# Side Chains at a Two-Helix Interface: A Minibinder for a Mercury-Binding Protein

The target is a periplasmic mercury ion-binding protein from Alphaproteobacteria.

Target sequence: MAAPQQARIEVSELFCPSCPLIAAQAVKSIDSVEIIEGDYDQDAETIVFLVSFDDAVTNAEEIADAPFEYGYPGRVLEMLTGS

Starting minibinder: SERERIIRKFERYVRRVERLVLRYPGKEEVARELREIAEEIKEAIREGDVERFMRLVLEFVKLMLMHFPGEEVREEVRRLMRLYREGKRILRRQ

Structure prediction before any mutation:
């Protein structure tokens, strides 16, 4: 059994009060994904999620794309594989 | 080529969306804007410009969500996301 992978995902253009919640729901909708932390910066209109996931099921790029269908661009900031 | 194939898929998608949008009264300008963005998407694919491709698809999604709130448009956005992921994969491979 392999340990879960972790990544930091930045989601931006969160222009409304409910946008961070919608982004979180989109990220959580991806199979195996758990949000460990969320660091919302209202002034920057960004949130950075620390997520865990099963790399046999998904990958960080797919997770970063999930908010995109709601109009929120995402990108992978870093991979945190257990080294 | 894979780029030509994905361009044709986007053309079919845009025609589908245009027919849907024009069923609503007063949406002729929205349909025109979507087509203009779609032409730029095709150009970004031809040029292999993945960053421009991603920005333009985002703009297309935002325009759809702005004018068509509801589950009907959500399904069309999900169809676009499948094409978007395919296009992104093709452009990054080259």
């Amino acid at each position: 059994m392999a340990a879960p992978q972790q990544a930091r995902i930045e989601v931006s253009e969160l222009f409304c009060p409910s946008c961070p919640l919608i982004a979180a729901q989109a990220v959580k909708s991806i199979d195996s994904v758990e949000i460990i932390e969320g660091d919302y910066d209202q002034d920057a209109e960004t949130i950075v999620f620390l997520v865990s996931f099963d790399d046999a099921v998904t990958n960080a790029e797919e997770i970063a794309d999930a908010p995109f269908e709601y109009g929120y661009p995402g990108r992978v900031l870093e991979m945190l594989t257990g080294s | 080529s894979e780029r030509e194939r994905i361009i044709r898929k986007f053309e079919r998608y845009v025609r589908r969306v245009e027919r849907l949008v024009l069923r609503y009264p007063g949406k002729e300008e929205v349909a025109r804007e979507l087509r203009e963005i779609a032409e730029e998407i095709k150009e970004a694919i031809r040029e292999g410009d993945v960053e421009r491709f991603m920005r333009l698809v985002l703009e297309f999604v935002k325009l759809m969500l702005m004018h068509f709130p509801g589950e009907e448009v959500r399904e069309e956005v999900r169809r676009l996301m499948r094409l978007y992921r395919e296009g992104k994969r093709i452009l990054r491979r080259q």

Every structure below is predicted, and every verdict on binding is derived from the interfaces in those predictions, so nothing here has been measured.

## Leu58 and the outer part of helix 4

Step 1 makes one mutation in the starting design, the first parent: isoleucine in place of Leu58, on the binder's helix 3. The variant is less likely to bind, by the model, and the parent stays. In the parent, Leu58 lies against the target's Phe68, Gly71 and Pro73. With isoleucine, the model no longer settles on a trustworthy placement, so there are no new contacts to read. The two side chains are equally nonpolar and equal in size, so the difference probably lies in shape, though the contacts cannot confirm it.

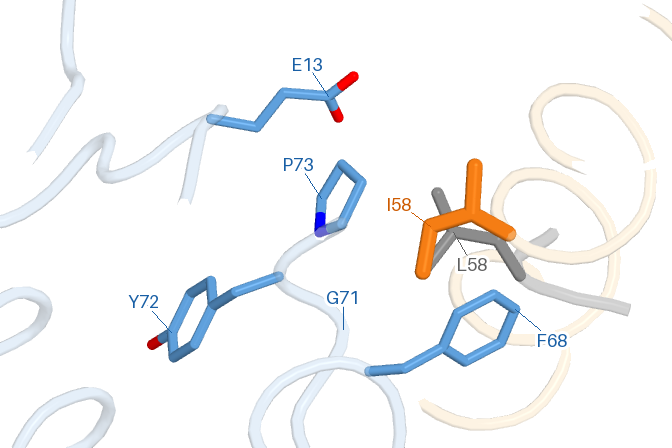
Isoleucine in place of Leu58, near the target's Phe68, Gly71 and Pro73, with the old side chain gray, the new one orange and the target's residues blue. The close-ups each come from a single predicted structure, whose polar contacts are dashed; the text follows the consensus of the predictions, so the two can differ.

Step 2 makes four mutations in the same parent: leucine in place of Val57 on helix 3, and on helix 4 valine in place of Arg74, valine in place of Tyr84 and methionine in place of Arg92. Together they rank lower than the parent, which is kept. Before the change, Val57 and Tyr84 both rest on the target's Phe68. Arg74 forms a salt bridge with the target's Glu69, hydrogen-bonds to that residue's backbone and lies against Tyr70, while Arg92 pairs with the target's Glu61. The variant's pose is too uncertain to show what replaces these contacts. Two positive charges facing acidic target residues are gone, which likely hurts, but the four changes cannot be told apart.

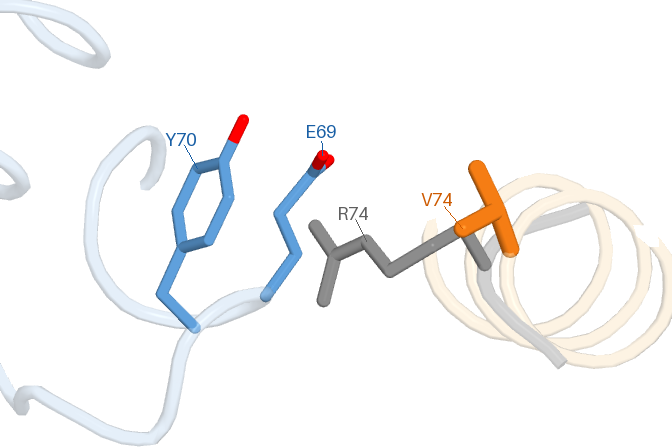
Valine in place of Arg74, laid onto the earlier design's pose, with the target's Glu69 and Tyr70.

Step 3 takes one of those mutations alone: valine in place of Tyr84, on helix 4. The change is predicted to destabilize the complex, and the parent remains. Tyr84 covers the target's Phe68 in the parent, and the model gives no dependable arrangement once valine is there. Valine is much smaller and has no aromatic ring, so it probably leaves Phe68 poorly covered.

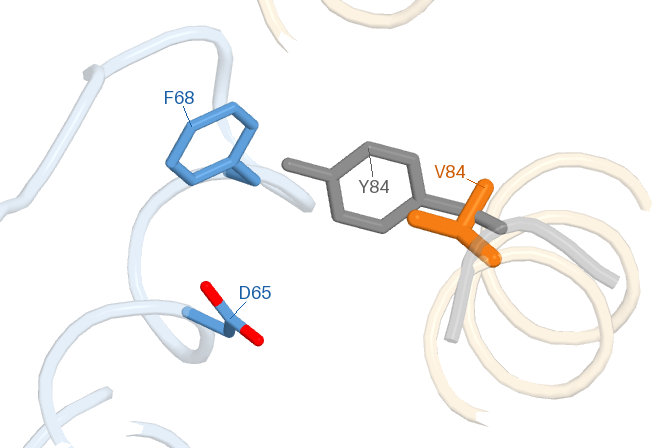
Valine in place of Tyr84, beside the target's Asp65 and Phe68.

Step 4 stays at this position, with phenylalanine in place of Tyr84. By the model, the variant is about as likely to bind as the parent, so the parent is not replaced. The new ring still sits on the target's Phe68 and now also touches Asp65. Elsewhere, the binder's Arg78 gains a salt bridge with the target's Glu69, while Val57 loses its contact with Phe68. Phenylalanine is tyrosine without the hydroxyl group, so the aromatic ring is probably what counts here.

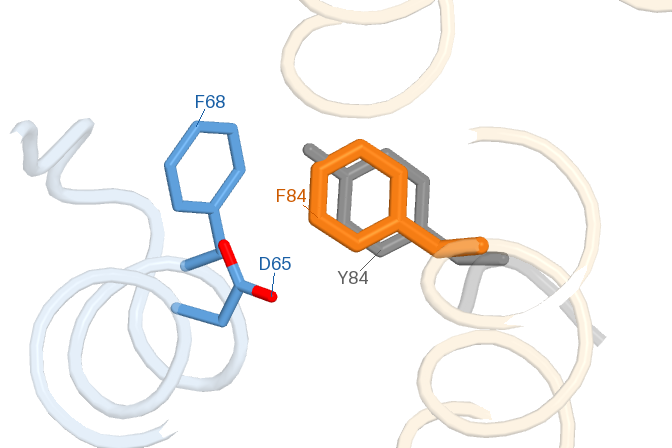
Phenylalanine in place of Tyr84, with the target's Asp65 and Phe68.

## Across helices 3 and 4

Step 5 combines glutamate in place of Leu58 on helix 3 with three mutations on helix 4: isoleucine in place of Val77, histidine in place of Arg78 and tryptophan in place of Arg85. The set ranks far lower than the parent, which carries on. In the parent, Leu58 covers the target's Phe68, Gly71 and Pro73, and Val77 lies against Glu69. Arg78 and Arg85 make only light contact, with Glu69 and Asp65 of the target respectively. None of this can be followed into the variant, whose predicted pose is unreliable. A negative charge set among nonpolar groups at position 58 is a likely problem, but the other three mutations may share the blame.

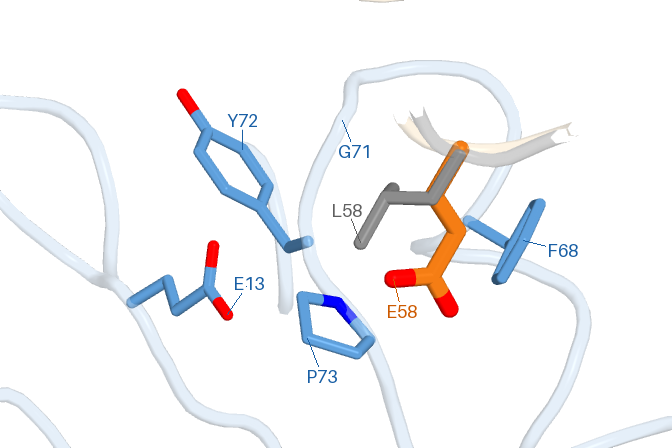
Glutamate in place of Leu58, laid onto the earlier design's pose, with the target's Glu13, Phe68, Gly71, Tyr72 and Pro73.

Step 6 is a single mutation late in helix 4: proline in place of Arg92. The variant is less likely to bind, by the model, and the parent holds its place. Arg92 forms a salt bridge with the target's Glu61, and no confident arrangement emerges without it. Proline carries no charge to answer Glu61, which probably explains at least part of the loss; it also fits poorly within a helix, and this test cannot separate the two effects.

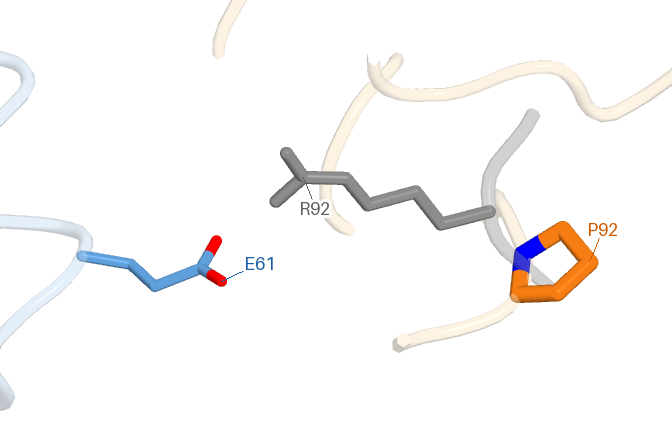
Proline in place of Arg92, facing the target's Glu61.

Step 7 changes both helices again: glutamine in place of Leu58 and arginine in place of Lys62 on helix 3, then glutamine in place of Arg74 and glutamate in place of Arg92 on helix 4. The combination is predicted to destabilize the complex strongly, and the parent is retained. Besides the contacts of Leu58, Arg74 and Arg92 already described, the parent has Lys62 in a salt bridge with the target's Glu13 and against Gly71. The variant yields no pose firm enough to compare. Glutamate at position 92 would bring a negative charge toward the target's own Glu61, a likely source of repulsion, yet no single mutation can be held responsible.

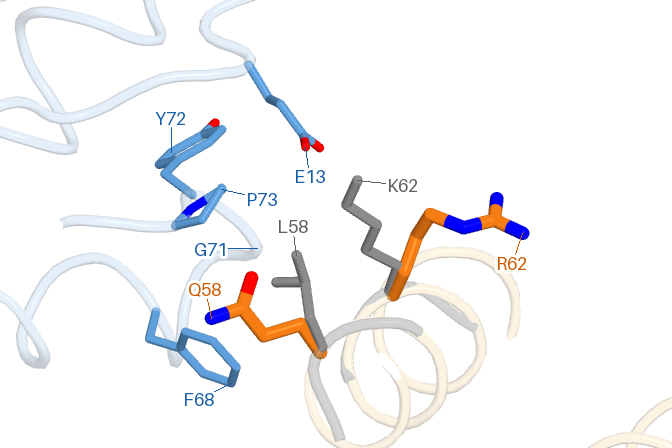
Glutamine in place of Leu58 and arginine in place of Lys62, laid onto the earlier design's pose, with the target's Glu13, Phe68, Gly71, Tyr72 and Pro73.

Step 8 moves to the edge of the contact area, with asparagine in place of Met54 on helix 3. This variant ranks lower, and the parent is unchanged. Met54 only grazes the target's Phe68, and the prediction with asparagine is too unsure to interpret. Swapping a nonpolar side chain for a polar one near Phe68 may be unfavorable, although so light a contact explains little by itself.

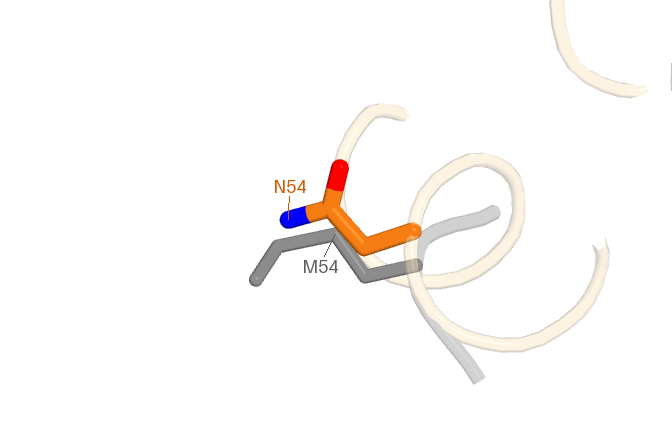
Asparagine in place of Met54, where no target residue is close enough to be drawn.

Step 9 brings four mutations: asparagine in place of Lys62 and isoleucine in place of Leu65 on helix 3, with lysine in place of both Arg74 and Arg78 on helix 4. The model makes this variant much less likely to bind, so the parent stays. Leu65 lies against the target's Tyr70 in the parent; Lys62 answers Glu13, and Arg74 is held to Glu69. The new complex has no well-defined pose. Asparagine lacks the positive charge that Lys62 offers Glu13, which may contribute, but the group does not reveal which change matters most.

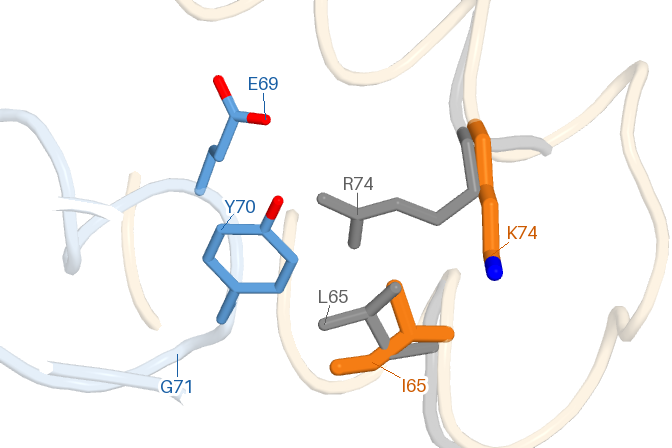
Lysine in place of Arg74 and isoleucine in place of Leu65, laid onto the earlier design's pose, with the target's Glu69, Tyr70 and Gly71.

## Val77 and the middle of helix 3

Step 10 places leucine in place of Val77, on helix 4. The variant is more likely to bind, by the model, and becomes the parent. Val77 rests on the target's Glu69, whereas Leu77 touches that residue only lightly. The listed contact therefore weakens as the predicted binding improves, and the contacts do not explain the gain.

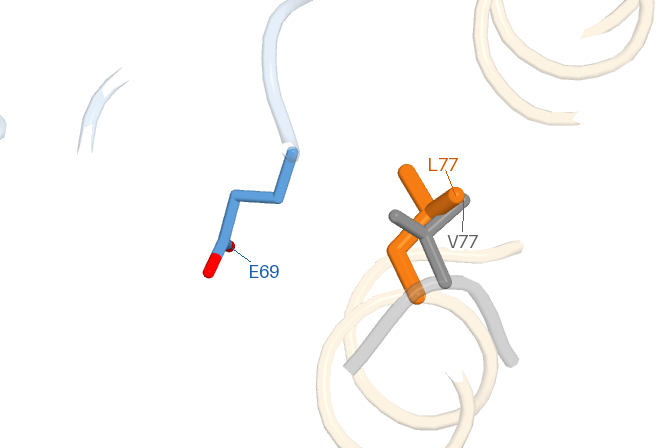
Leucine in place of Val77, beside the target's Glu69.

Step 11 tests isoleucine in place of Leu58 again, now with Leu77 present. It ranks far lower than the parent, which keeps Leu58. As before, leucine covers the target's Phe68, Gly71 and Pro73, and the isoleucine version has no pose that can be relied on. Since size and polarity are matched, shape is again the likeliest difference, and the contacts do not show why the drop is larger this time.

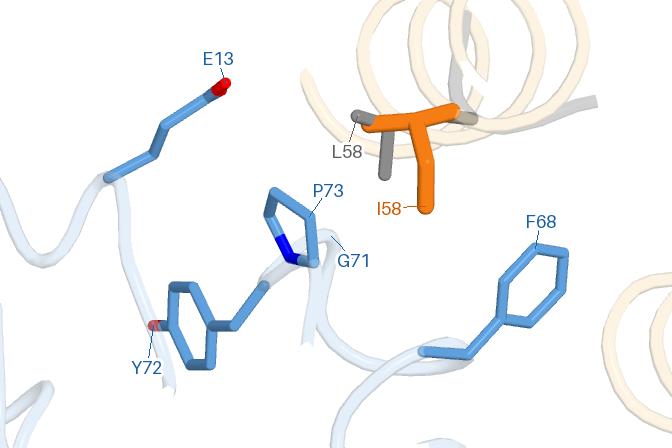
Isoleucine in place of Leu58 in the design carrying Leu77, with the target's Glu13, Phe68, Gly71, Tyr72 and Pro73.

Step 12 puts tyrosine in place of Leu65, on helix 3. The mutation is predicted to destabilize the complex, and the parent is kept. Here the pose can be read. Tyr65 still lies against the target's Tyr70, and its side chain adds a hydrogen bond to the backbone of Glu69. In exchange, the binder's Val61 loses its contact with Glu69, and Arg74 loses its salt bridge there. Tyrosine is considerably bulkier than leucine, so it probably crowds these neighbors.

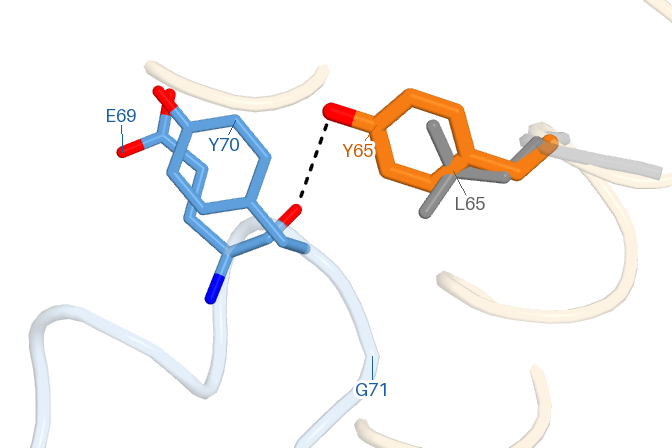
Tyrosine in place of Leu65, with the target's Glu69, Tyr70 and Gly71.

Step 13 swaps the charge at a nearby position on helix 3, with arginine in place of Glu59. The result is level with the parent, which is not replaced. Neither side chain makes a steady contact with the target. Reversing a charge here probably matters little because the residue takes no clear part in the interface.

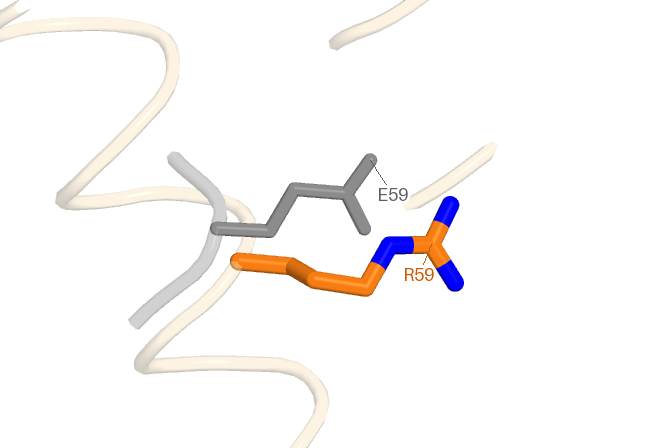
Arginine in place of Glu59, where no target residue is close enough to be drawn.

## Arg78 and position 65, beside the target's Glu69

Step 14 sets lysine in place of Arg78, on helix 4. By the model the variant is much less likely to bind, and the parent goes forward unchanged. Arg78 makes only slight contact with the target's Glu69, and the lysine version gives no clear pose. Both side chains are positively charged, so charge alone cannot be the reason. Arginine's larger head group, able to form more hydrogen bonds, may be better suited to this spot, but the faint contact leaves the size of the effect unexplained.

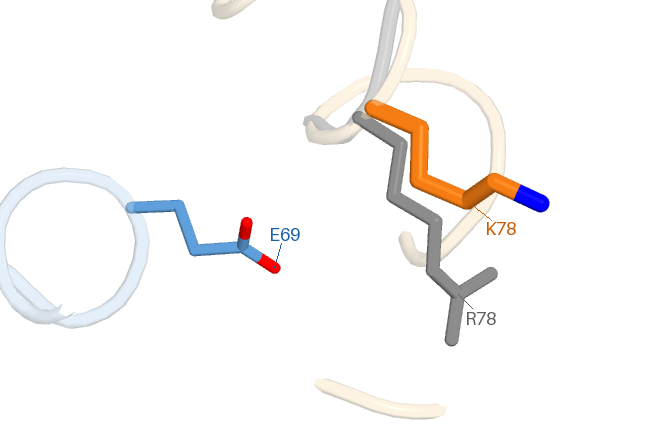
Lysine in place of Arg78, laid onto the earlier design's pose, with the target's Glu69.

Step 15 returns to helix 3, with asparagine in place of Leu65. This mutation is predicted to stabilize the complex, and the variant becomes the parent. Asn65 keeps the contact with the target's Tyr70, and its side chain hydrogen-bonds to the backbone of Glu69. Asparagine is polar like tyrosine but far smaller, so it can probably make that bond without crowding its neighbors.

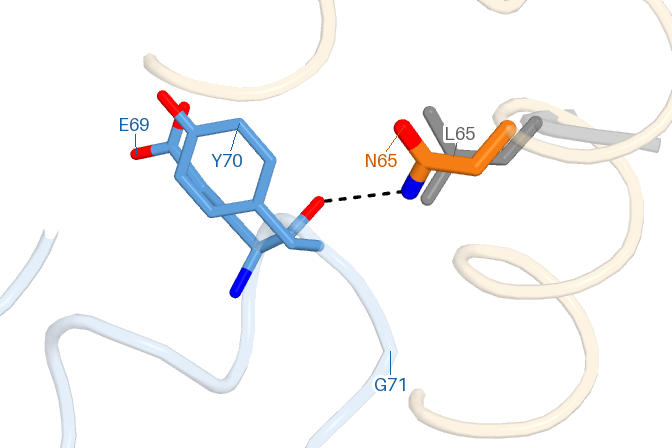
Asparagine in place of Leu65, with the target's Glu69, Tyr70 and Gly71.

## Both helices against Phe68, Glu69 and Gly71

Step 16 alters four positions: alanine in place of Val61 and arginine in place of Lys62 on helix 3, lysine in place of Arg74 and glutamine in place of Met81 on helix 4. The variant ranks far below the parent, which survives. In that parent, Val61 and Met81 both lie against the target's Phe68 and Glu69, Lys62 pairs with Glu13, and Arg74 pairs with Glu69. The prediction offers no settled replacement for these contacts. Alanine and glutamine probably give Phe68 less nonpolar cover, though the mutations were not tested separately.

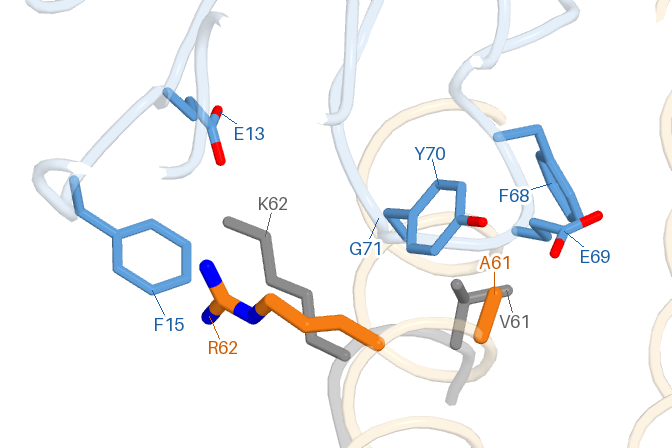
Arginine in place of Lys62 and alanine in place of Val61, with the target's Glu13, Phe15, Phe68, Glu69, Tyr70 and Gly71.

Step 17 also makes four mutations: methionine in place of Val57 and isoleucine in place of Leu58 on helix 3, arginine in place of Met81 and glutamine in place of Arg85 on helix 4. Together they make the design more likely to bind, by the model, and it becomes the parent. Met57 still covers the target's Phe68, and Ile58 keeps all three of leucine's contacts, with Phe68, Gly71 and Pro73. Arg81 remains against Phe68, reaches Asp65 and forms a salt bridge with Glu69. Gln85 hydrogen-bonds to Asp65, which Arg85 barely met. Arg78 also gains a salt bridge with Glu69, while Asn65 and Arg74 lose their contacts with Tyr70. A positive charge at position 81, close to two acidic target residues, likely helps, but the credit belongs to the set.

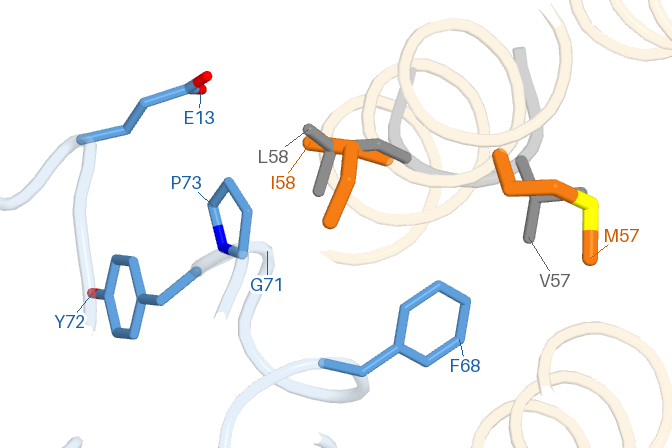
Isoleucine in place of Leu58 and methionine in place of Val57, with the target's Glu13, Phe68, Gly71, Tyr72 and Pro73.

Step 18 introduces isoleucine in place of Val61, on helix 3. The variant ranks lower, and the parent is retained. Val61 touches the target's Phe68, Glu69 and Gly71; Ile61 keeps the first two and loses Gly71. Ile58 also leaves Gly71, Leu77 leaves Glu69 and Arg81 leaves Asp65, while Asn65 regains Tyr70. Isoleucine is slightly larger than valine, and that extra bulk probably shifts the close fit around it.

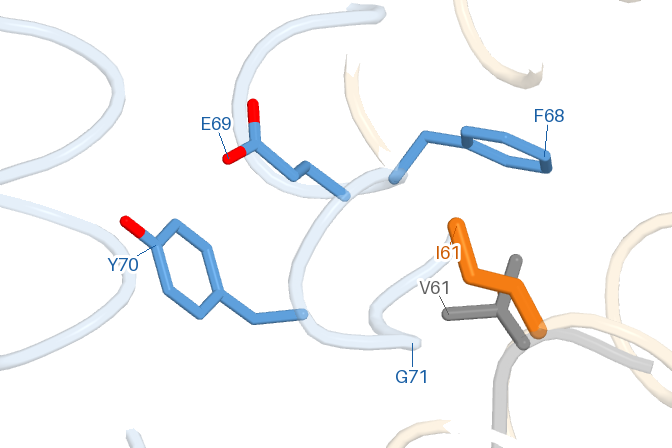
Isoleucine in place of Val61, with the target's Phe68, Glu69, Tyr70 and Gly71.

The best design overall is the one from step 17, which the model ranks far above the starting design. It carries Met57, Ile58, Asn65, Leu77, Arg81 and Gln85, and its predicted interface is confident.

Final minibinder: SERERIIRKFERYVRRVERLVLRYPGKEEVARELREIAEEIKEAIREGDVERFMRLMIEFVKLMNMHFPGEEVREELRRLRRLYQEGKRILRRQ

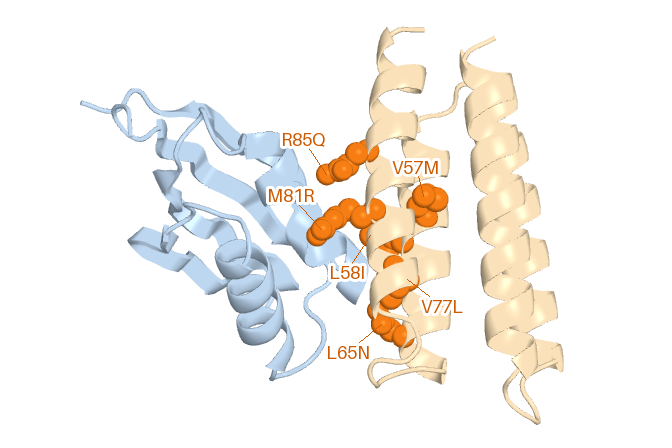
The whole final complex, with the target pale blue, the binder pale orange and the side chains that differ from the start shown as orange spheres.

## What this target wants from a binder

The predictions favor two neighboring helices that cover the target's Phe68 and answer the acidic residues around it.

Phe68 calls for nonpolar cover from helix 3 and an aromatic ring at position 84, where phenylalanine matches tyrosine and valine falls short. Valine suits position 61: isoleucine alone ranks lower, and alanine appears only in a failing group. Position 58 depends on its surroundings. Isoleucine loses to leucine twice on its own, yet belongs to the best design alongside three other mutations. Glutamate and glutamine there occur only in groups that rank far lower, so avoiding them is sensible but not proven. Methionine is the better choice at position 54.

Glu69 favors positive charge and compact polarity. Arginine is clearly preferred to lysine at position 78, and asparagine at position 65 outranks both leucine and tyrosine. Arginine at positions 74 and 81 fits the same pattern, but neither was isolated. Leucine at position 77 helps for reasons the contacts do not show.

Toward the end of helix 4, Gln85 and Lys88 meet Asp65, and Lys88 and Arg92 meet Glu61. Replacing Arg92 with proline lowers the ranking; Lys88 was never varied, and Gln85 was tested only in company. On helix 3, Lys62 answers Glu13, and every group that changes it fares much worse, though it was never changed alone.

What the predictions advise against is bulk at positions 61 and 65, a small aliphatic side chain at position 84, and loss of the positive charges that face the target's acidic residues.